Client: The target is the head-to-tail stopper from Mycobacterium sp. 852014-52144_SCH5372336: MQLGDQTVTFVTITEGPPDRNGYPTQIRTETDVHGCLFRPIDVDEKAGLFEIATEVWKATCPPEPVALAATAAGEVKHVGLTYQIIGGVQPFYDLDGEIRHVAVVCRRQVG

The starting nanobody, numbered sequentially along its chain, is: QVQLQESGGGLVQPGGSLRLSCAASGTNSQPLVMGWYRQAPGKERELVASIIPDFLIIYAESVEGRFTISRDNVKNTLYLQMNSLKPEDTAMYYCRDLVTESWGQGTQVTVSS

Modelled complex:
């Protein structure tokens, strides 16, 4: 059974050195994870323009270290679009108790 | 795997109230996107309410203002408070984890005089 062949890029955002005004900067590190399935979460359609503008997606990925460590502070990219991670990761376990895949829930950034 | 167990259904008169519970357990017991669905005989299963913690709650128009979805993160339990019940609310009610696409077994709600 194939799970996916898509690439999801995990963006890890960490604090960098302060700028010349003393404000923190950001370091953005991108790591590609292959073998993912990236699909919208099937939540029935609603009346309301705000809900139409908001998309919720699920990235189901192999349990690579960057995917396992993903948090709501980070982002993912897929096919040139950036998504904000919402919530933590959800692991899926095999019969031996090992993590087989992880799911990461995200939404499109409003541009 | 997440396991979902609904409870709280029953027979109630029009205008009455019921509170449904869905206990989530298993290795994936902290689902992020959950919802309540219902299916009346001969009809398609339809969304009643869904919740994305700290972000979004969605209600079907037919229940808005009467039903309230909520979640107790300590108990890992999803609730549906159903007030001002109508005969049209009669259905089997199901809890769903939308991330794993898992369903509970359902709990029957019957609103009848």
């Amino acid at each position: 059974m194939q799970l996916g062949d898509q690439t999801v890029t995990f963006v890890t955002i960490t604090e960098g050195p302060p700028d010349r005004n003393g404000y923190p900067t950001q370091i953005r590190t991108e790591t590609d994870v292959h073998g993912c399935l990236f699909r919208p979460i099937d939540v029935d359609e609603k009346a309301g323009l705000f809900e139409i503008a908001t998309e919720v997606w699920k990235a189901t990925c192999p349990p690579e270290p960057v995917a396992l460590a993903a948090t709501a502070a980070g982002e993912v990219k897929h096919v040139g679009l950036t998504y904000q991670i919402i919530g933590g990761v959800q692991p899926f376990y095999d019969l031996d108790g090992e993590i087989r895949h992880v799911a990461v829930v995200c939404r499109r950034q409003v541009g | 795997q997440v396991q979902l167990q609904e409870s709280g259904g029953g027979l109630v008169q029009p205008g009455g109230s019921l509170r449904l519970s869905c206990a989530a357990s298993g290795t994936n017991s902290q689902p992020l996107v959950m919802g309540w669905y219902r299916q009346a005989p001969g009809k398609e299963r339809e969304l009643v309410a869904s919740i994305i913690p700290d972000f979004l709650i969605i209600y079907a128009e037919s229940v808005e203002g009467r039903f309230t979805i909520s979640r107790d993160n300590v108990k890992n339990t999803l609730y549906l408070q159903m007030n001002s019940l109508k005969p049209e609310d009669t259905a089997m009610y199901y809890c769903r984890d939308l991330v794993t696409e898992s369903w509970g077994q359902g709990t029957q709600v019957t609103v009848s005089s």

Consultant: All structures and binding effects here are model predictions, not experimental findings.

Client: As a first step, does P53A hurt binding?

Consultant: No, predicted binding is essentially unchanged. Neither proline nor alanine at this CDR2 position touches the target steadily, so the starting design remains the baseline.

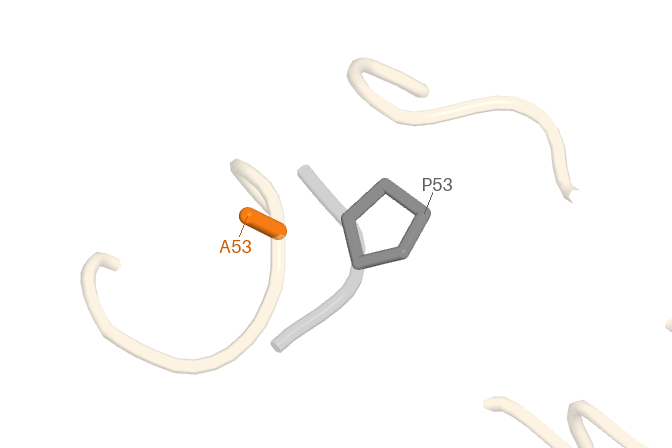
P53A, with the old side chain gray and the new one orange; target residues, blue in other close-ups, are too distant to appear. Each close-up shows one of several predicted models, with close polar atoms joined by dashes; the discussion ignores those that don't recur across predictions.

Client: Does P31T/I52M improve affinity?

Consultant: No, predicted affinity is steady, and the baseline stays. In CDR1, Thr31 gives up proline's faint touch on target Gln90. In CDR2, Met52 rests on target Val56 as isoleucine does, suggesting that either hydrophobic side chain can serve.

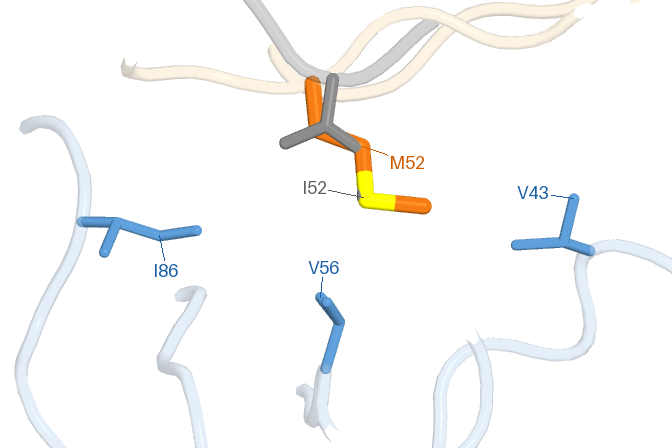
I52M beside target Val43, Val56 and Ile86.

Client: Is my colleague right that N28G/P53A/F55Y/T100I binds more poorly than the baseline?

Consultant: No, it is predicted to bind more strongly and becomes the baseline. In CDR2, Ala53 now meets target Ile86, and Tyr55 adds target Val56 to phenylalanine's contact with Arg107. In CDR3, Ile100 lies against target Phe92 as threonine does, while CDR1's Gly28 loses only glancing contacts. Better hydrophobic coverage may explain the gain, but no single replacement can take the credit.

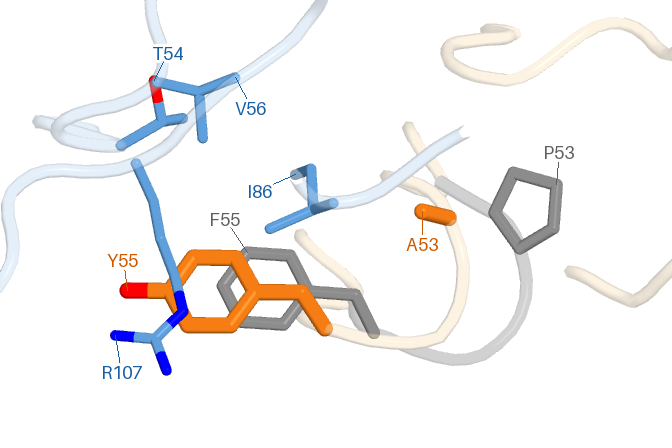
F55Y and P53A near target Val56, Ile86 and Arg107.

Client: How does L98Y change affinity?

Consultant: It probably leaves it unchanged, so Leu98 stays. Both side chains at this CDR3 position cover target Ile41 and Val43, and the larger ring finds no new partner.

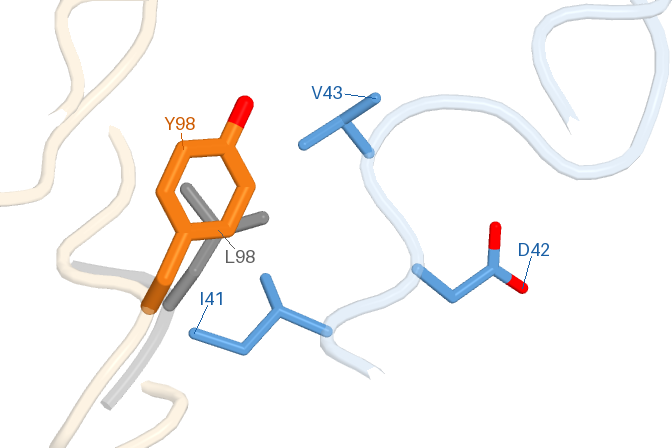
L98Y against target Ile41, Asp42 and Val43.

Client: Does L32I hurt binding?

Consultant: No, it helps in the prediction, and this becomes the baseline. Leu32 in CDR1 touches target Gly87 and Val105; isoleucine keeps Val105 and trades Gly87 for Val89. Branching nearer the backbone may fit this valine-lined surface more snugly.

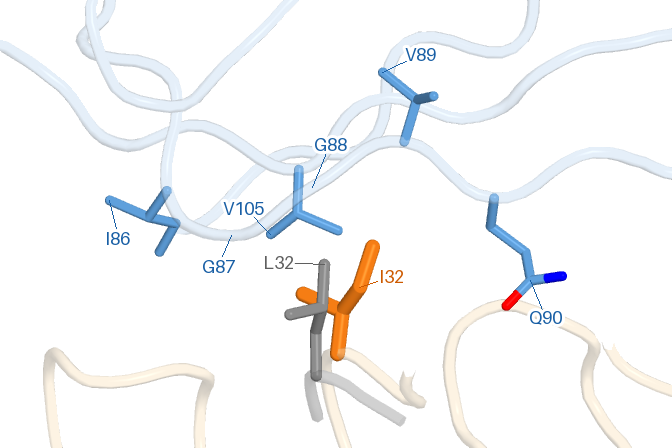
L32I near target Gly87, Val89 and Val105.

Client: Can you tell me whether Q30N/Y55F improves affinity?

Consultant: Predicted affinity drops, so both replacements are discarded. Asn30 in CDR1, like glutamine, only grazes the target. Phe55 keeps target Ile86 and Arg107 but loses Val56, and binder Ala53 loses Ile86. Tyrosine's extra reach may matter, though the pair doesn't isolate it.

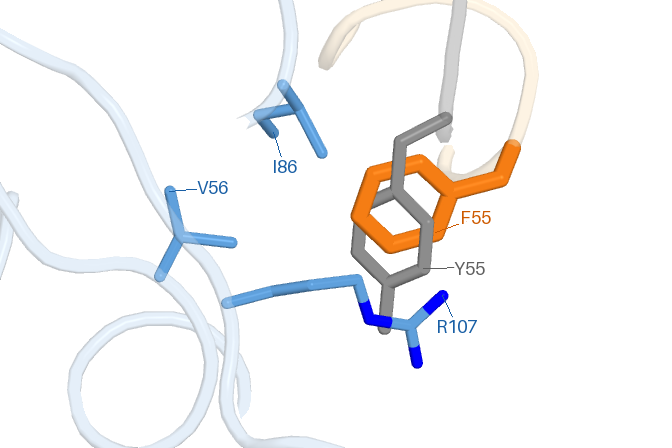
Y55F beside target Val56, Ile86 and Arg107.

Client: My colleague thinks I100G/E101W binds more poorly. Is that true?

Consultant: Yes, the prediction agrees, and the baseline holds. Glycine leaves little of Ile100's packing against target Gln90 and Phe92. Tryptophan cannot make Glu101's salt bridges to target Arg39 and Lys58. Either CDR3 loss could be responsible, and new hydrogen bonds to target Gln90 evidently don't compensate.

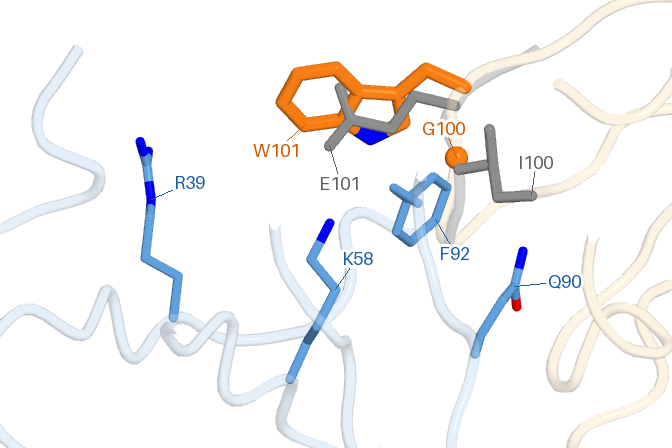
I100G/E101W with target Arg39, Lys58, Gln90 and Phe92.

Client: How does L98Y change affinity now that the binder carries Ile32?

Consultant: Again it probably leaves it unchanged, and leucine stays. Tyrosine still covers target Ile41 and Val43. Binder Ile52 gains contact with Val43, while framework Tyr37 and Leu47 lose theirs.

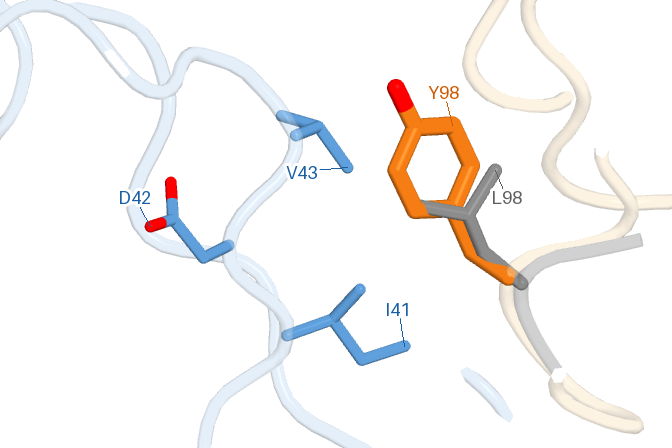
L98Y beside target Ile41, Asp42 and Val43.

Client: Does S50R/L98R hurt binding?

Consultant: Yes, it hurts predicted binding, and neither is kept. Both arginines form salt bridges with target Asp42, and Arg98 hydrogen-bonds to the backbone of target Ile41. But Ser50 in CDR2 and Leu98 both rest on target Val43, and those contacts vanish as the pose shifts. Charge pairing seems a poor trade for that packing.

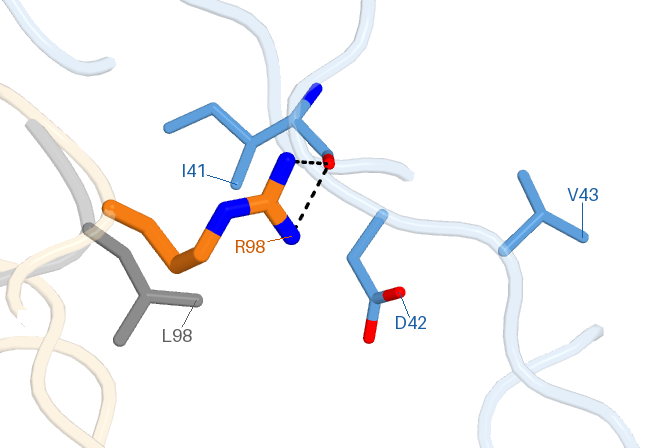
L98R near target Ile41, Asp42 and Val43.

Client: Does I58K improve affinity?

Consultant: No, modelled affinity drops, so Ile58 stays. This CDR2 residue leans on the target's Ile52, whereas lysine pairs with target Asp44. Binder Ala53 and Tyr55 also lose some packing. An exposed salt bridge competes with water and may not repay these losses.

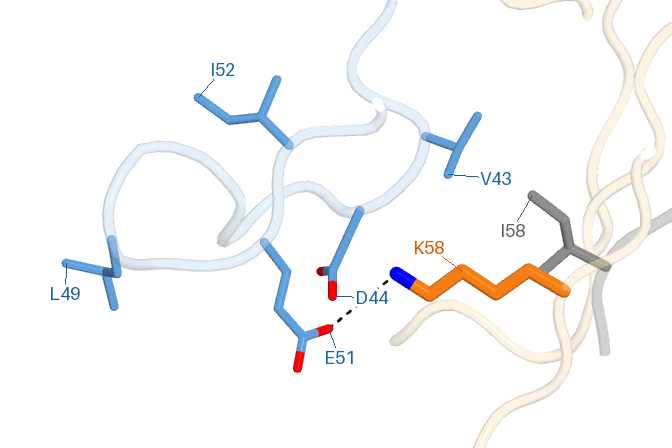
I58K among target Val43, Asp44 and Ile52.

Client: Is S29A/Y55D a poorer binder than the baseline, as my colleague thinks?

Consultant: Yes, it is predicted to be, and we set it aside. Ala29 in CDR1 loses serine's hydrogen bonds to target Gln90 and the Val89 backbone. Asp55 forms a salt bridge with target Arg107 but abandons Val56 and Ile86. Either replacement could be costly.

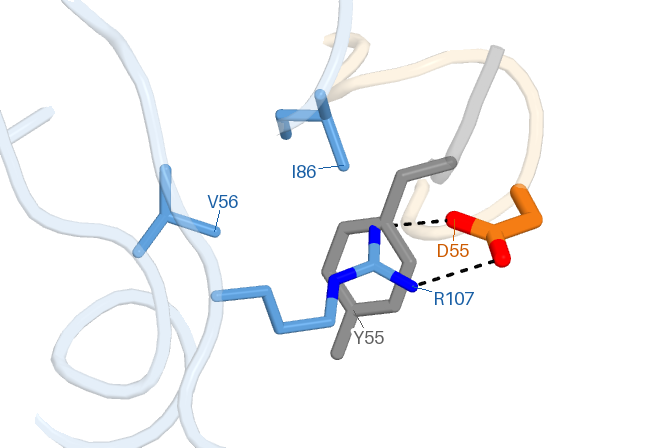
Y55D near target Val56, Ile86 and Arg107.

Client: How does S29L/I58Y/R96Q/V99R change affinity?

Consultant: It probably lowers it sharply, so the baseline stands. No reliable pose emerges, leaving only the old contacts to reason from. Leucine lacks Ser29's hydroxyl, tyrosine is bulkier than Ile58, and glutamine cannot make Arg96's salt bridge to target Glu45. CDR3's Val99 hydrogen-bonds through its backbone to target Lys58, where an arginine might be repelled. The blame cannot be divided.

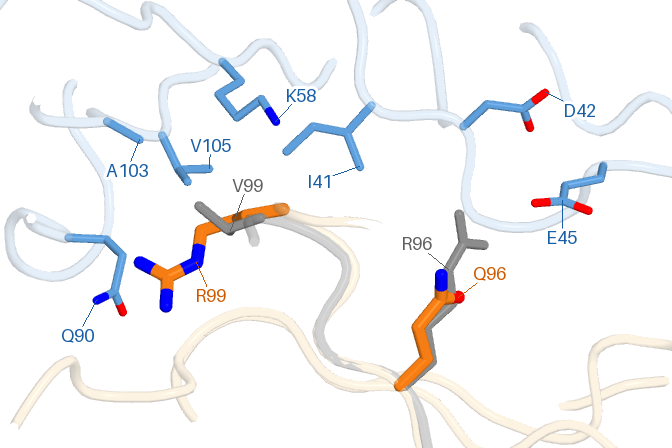
V99R and R96Q laid onto the baseline's pose, near target Glu45, Lys58 and Gln90.

Client: Does I32Y/Y55D hurt binding?

Consultant: Yes, predicted binding weakens, and both are dropped. Tyr32 leaves target Val89 and Val105 for Gly87 and Gly88, hydrogen-bonding to the latter's backbone. Asp55 again trades packing for a salt bridge with target Arg107. Both give up hydrophobic contact, a plausible cause.

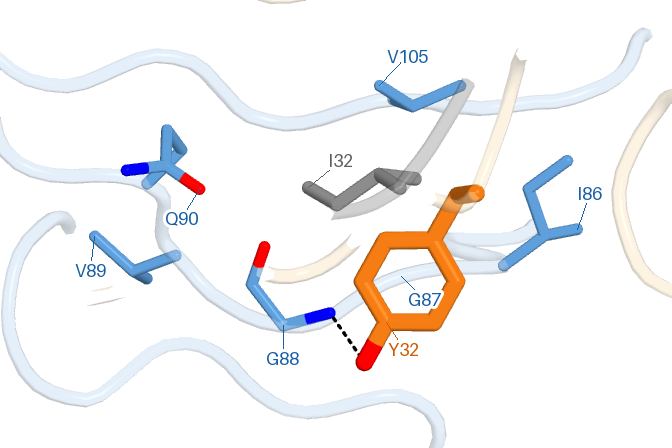
I32Y near target Gly87, Gly88, Val89 and Val105.

Client: Would S50G/A53H improve affinity?

Consultant: No, computed affinity falls, and the baseline stays. Gly50 loses serine's contact with target Val43, and His53 only skims target Ile86, where alanine sits closely. Binder Tyr55 also loses target Val56. Histidine may be too bulky, but this step can't separate the replacements.

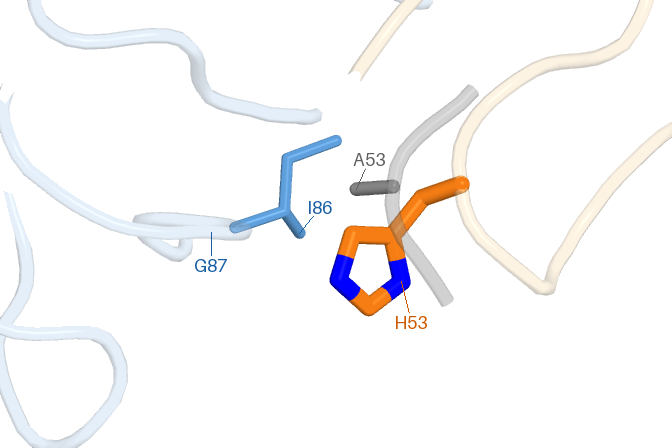
A53H beside target Ile86 and Gly87.

Client: My colleague expects Y55L to bind more poorly. Do you agree?

Consultant: Yes, so does the prediction, and Tyr55 stays. Leucine keeps target Ile86 but loses Val56 and Arg107. With only one replacement involved, this suggests that hydrophobicity alone is insufficient and tyrosine's long, flat side chain is useful for spanning the patch.

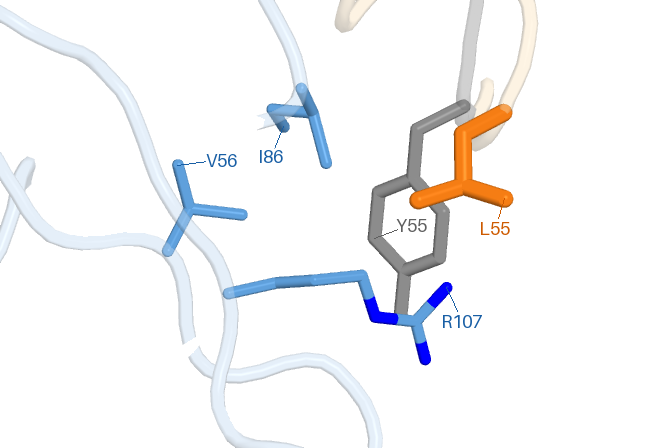
Y55L with target Val56, Ile86 and Arg107.

Client: How does Q30N/P31Q change affinity?

Consultant: It probably raises it, making this the baseline. Where Gln30 only brushes target Gln90, Asn30 nestles against it and hydrogen-bonds to both it and the Val89 backbone. Binder Gly28 also gains a backbone hydrogen bond to Gln90, which Gln31 just grazes. Asn30 makes no such bonds in Q30N/Y55F, so removing the rigid proline may let CDR1 settle, though neither replacement is tested alone.

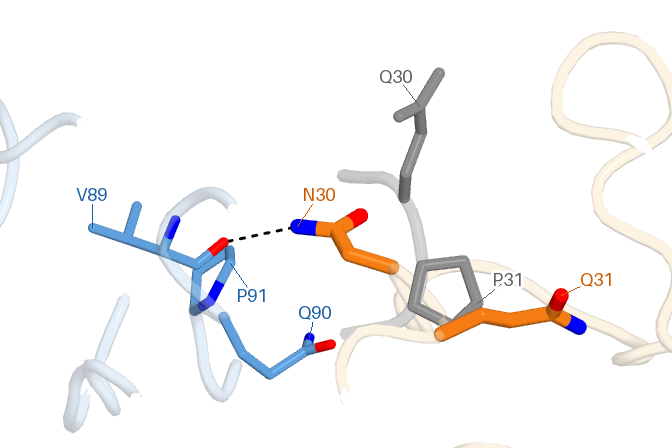
Q30N/P31Q beside target Val89, Gln90 and Pro91.

Client: Does I52D hurt binding?

Consultant: Yes, severely in the prediction, so isoleucine stays. Binder Ile52 rests on target Val56, and with aspartate no dependable pose is found. Since methionine appears tolerated, the likely problem is placing a charge against a hydrophobic surface.

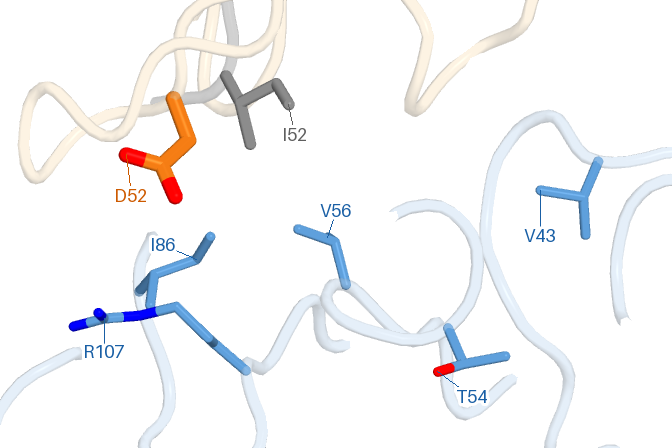
I52D near target Val43, Val56 and Ile86.

Client: Does I58V/E101Y improve affinity?

Consultant: No, predicted affinity drops steeply, and neither is kept. Val58 meets target Leu49 and Ile52, whereas isoleucine in this baseline only skims Val43 and Thr54. Tyr101 lies against target Asp42, giving up glutamate's salt bridge to Lys58, and framework Arg45 loses its bridge to target Glu45. Those losses may contribute, but the contacts don't clearly explain so large a fall.

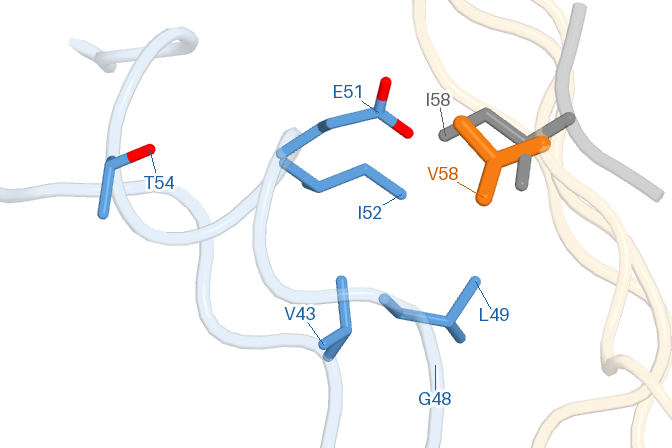
I58V among target Val43, Leu49, Ile52 and Thr54.

Client: Which design is best overall?

Consultant: The one carrying N28G/Q30N/P31Q/L32I/P53A/F55Y/T100I. It is predicted to bind far better than the start, with a confidently modelled interface.

Its sequence is: QVQLQESGGGLVQPGGSLRLSCAASGTGSNQIVMGWYRQAPGKERELVASIIADYLIIYAESVEGRFTISRDNVKNTLYLQMNSLKPEDTAMYYCRDLVIESWGQGTQVTVSS

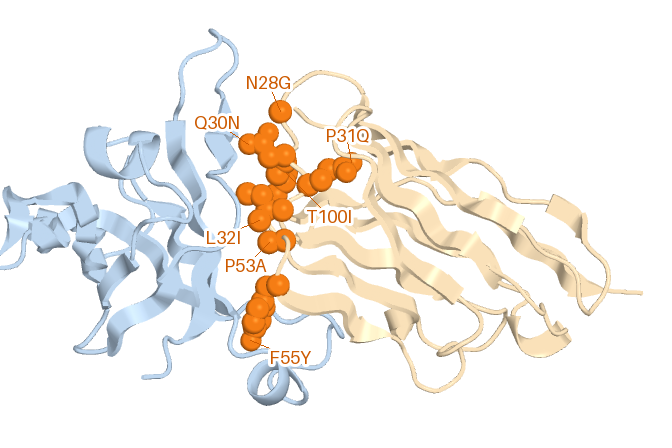
The final complex, with the target pale blue, the binder pale orange and side chains that differ from the start as orange spheres.

Client: What does this target want from a binder?

Consultant: The predictions favor hydrophobic packing bordered by well-placed polar contacts. In CDR1, they favor Ile32 against target Val89 and Val105, with Gly28 and Asn30 hydrogen-bonding around target Gln90. In CDR2, they favor a hydrophobic residue at 52 on target Val56, small Ala53 on target Ile86, and Tyr55 spanning both and reaching Arg107.

In CDR3, leucine or tyrosine at 98 covers target Ile41 and Val43, the latter also met by binder Tyr37, Leu47 and Ser50. Binder Val99 holds target Lys58 through its backbone, and Ile100 covers target Phe92. The charge pairs to preserve are binder Glu101 with target Lys58, and binder Arg45 and Arg96 with target Glu45.

The predictions disfavor aspartate at binder position 52, leucine at 55 and lysine at 58. Evidence from combined replacements also argues against aromatics at 101 and against trading hydrophobic packing for new salt bridges at 50, 55 or 98.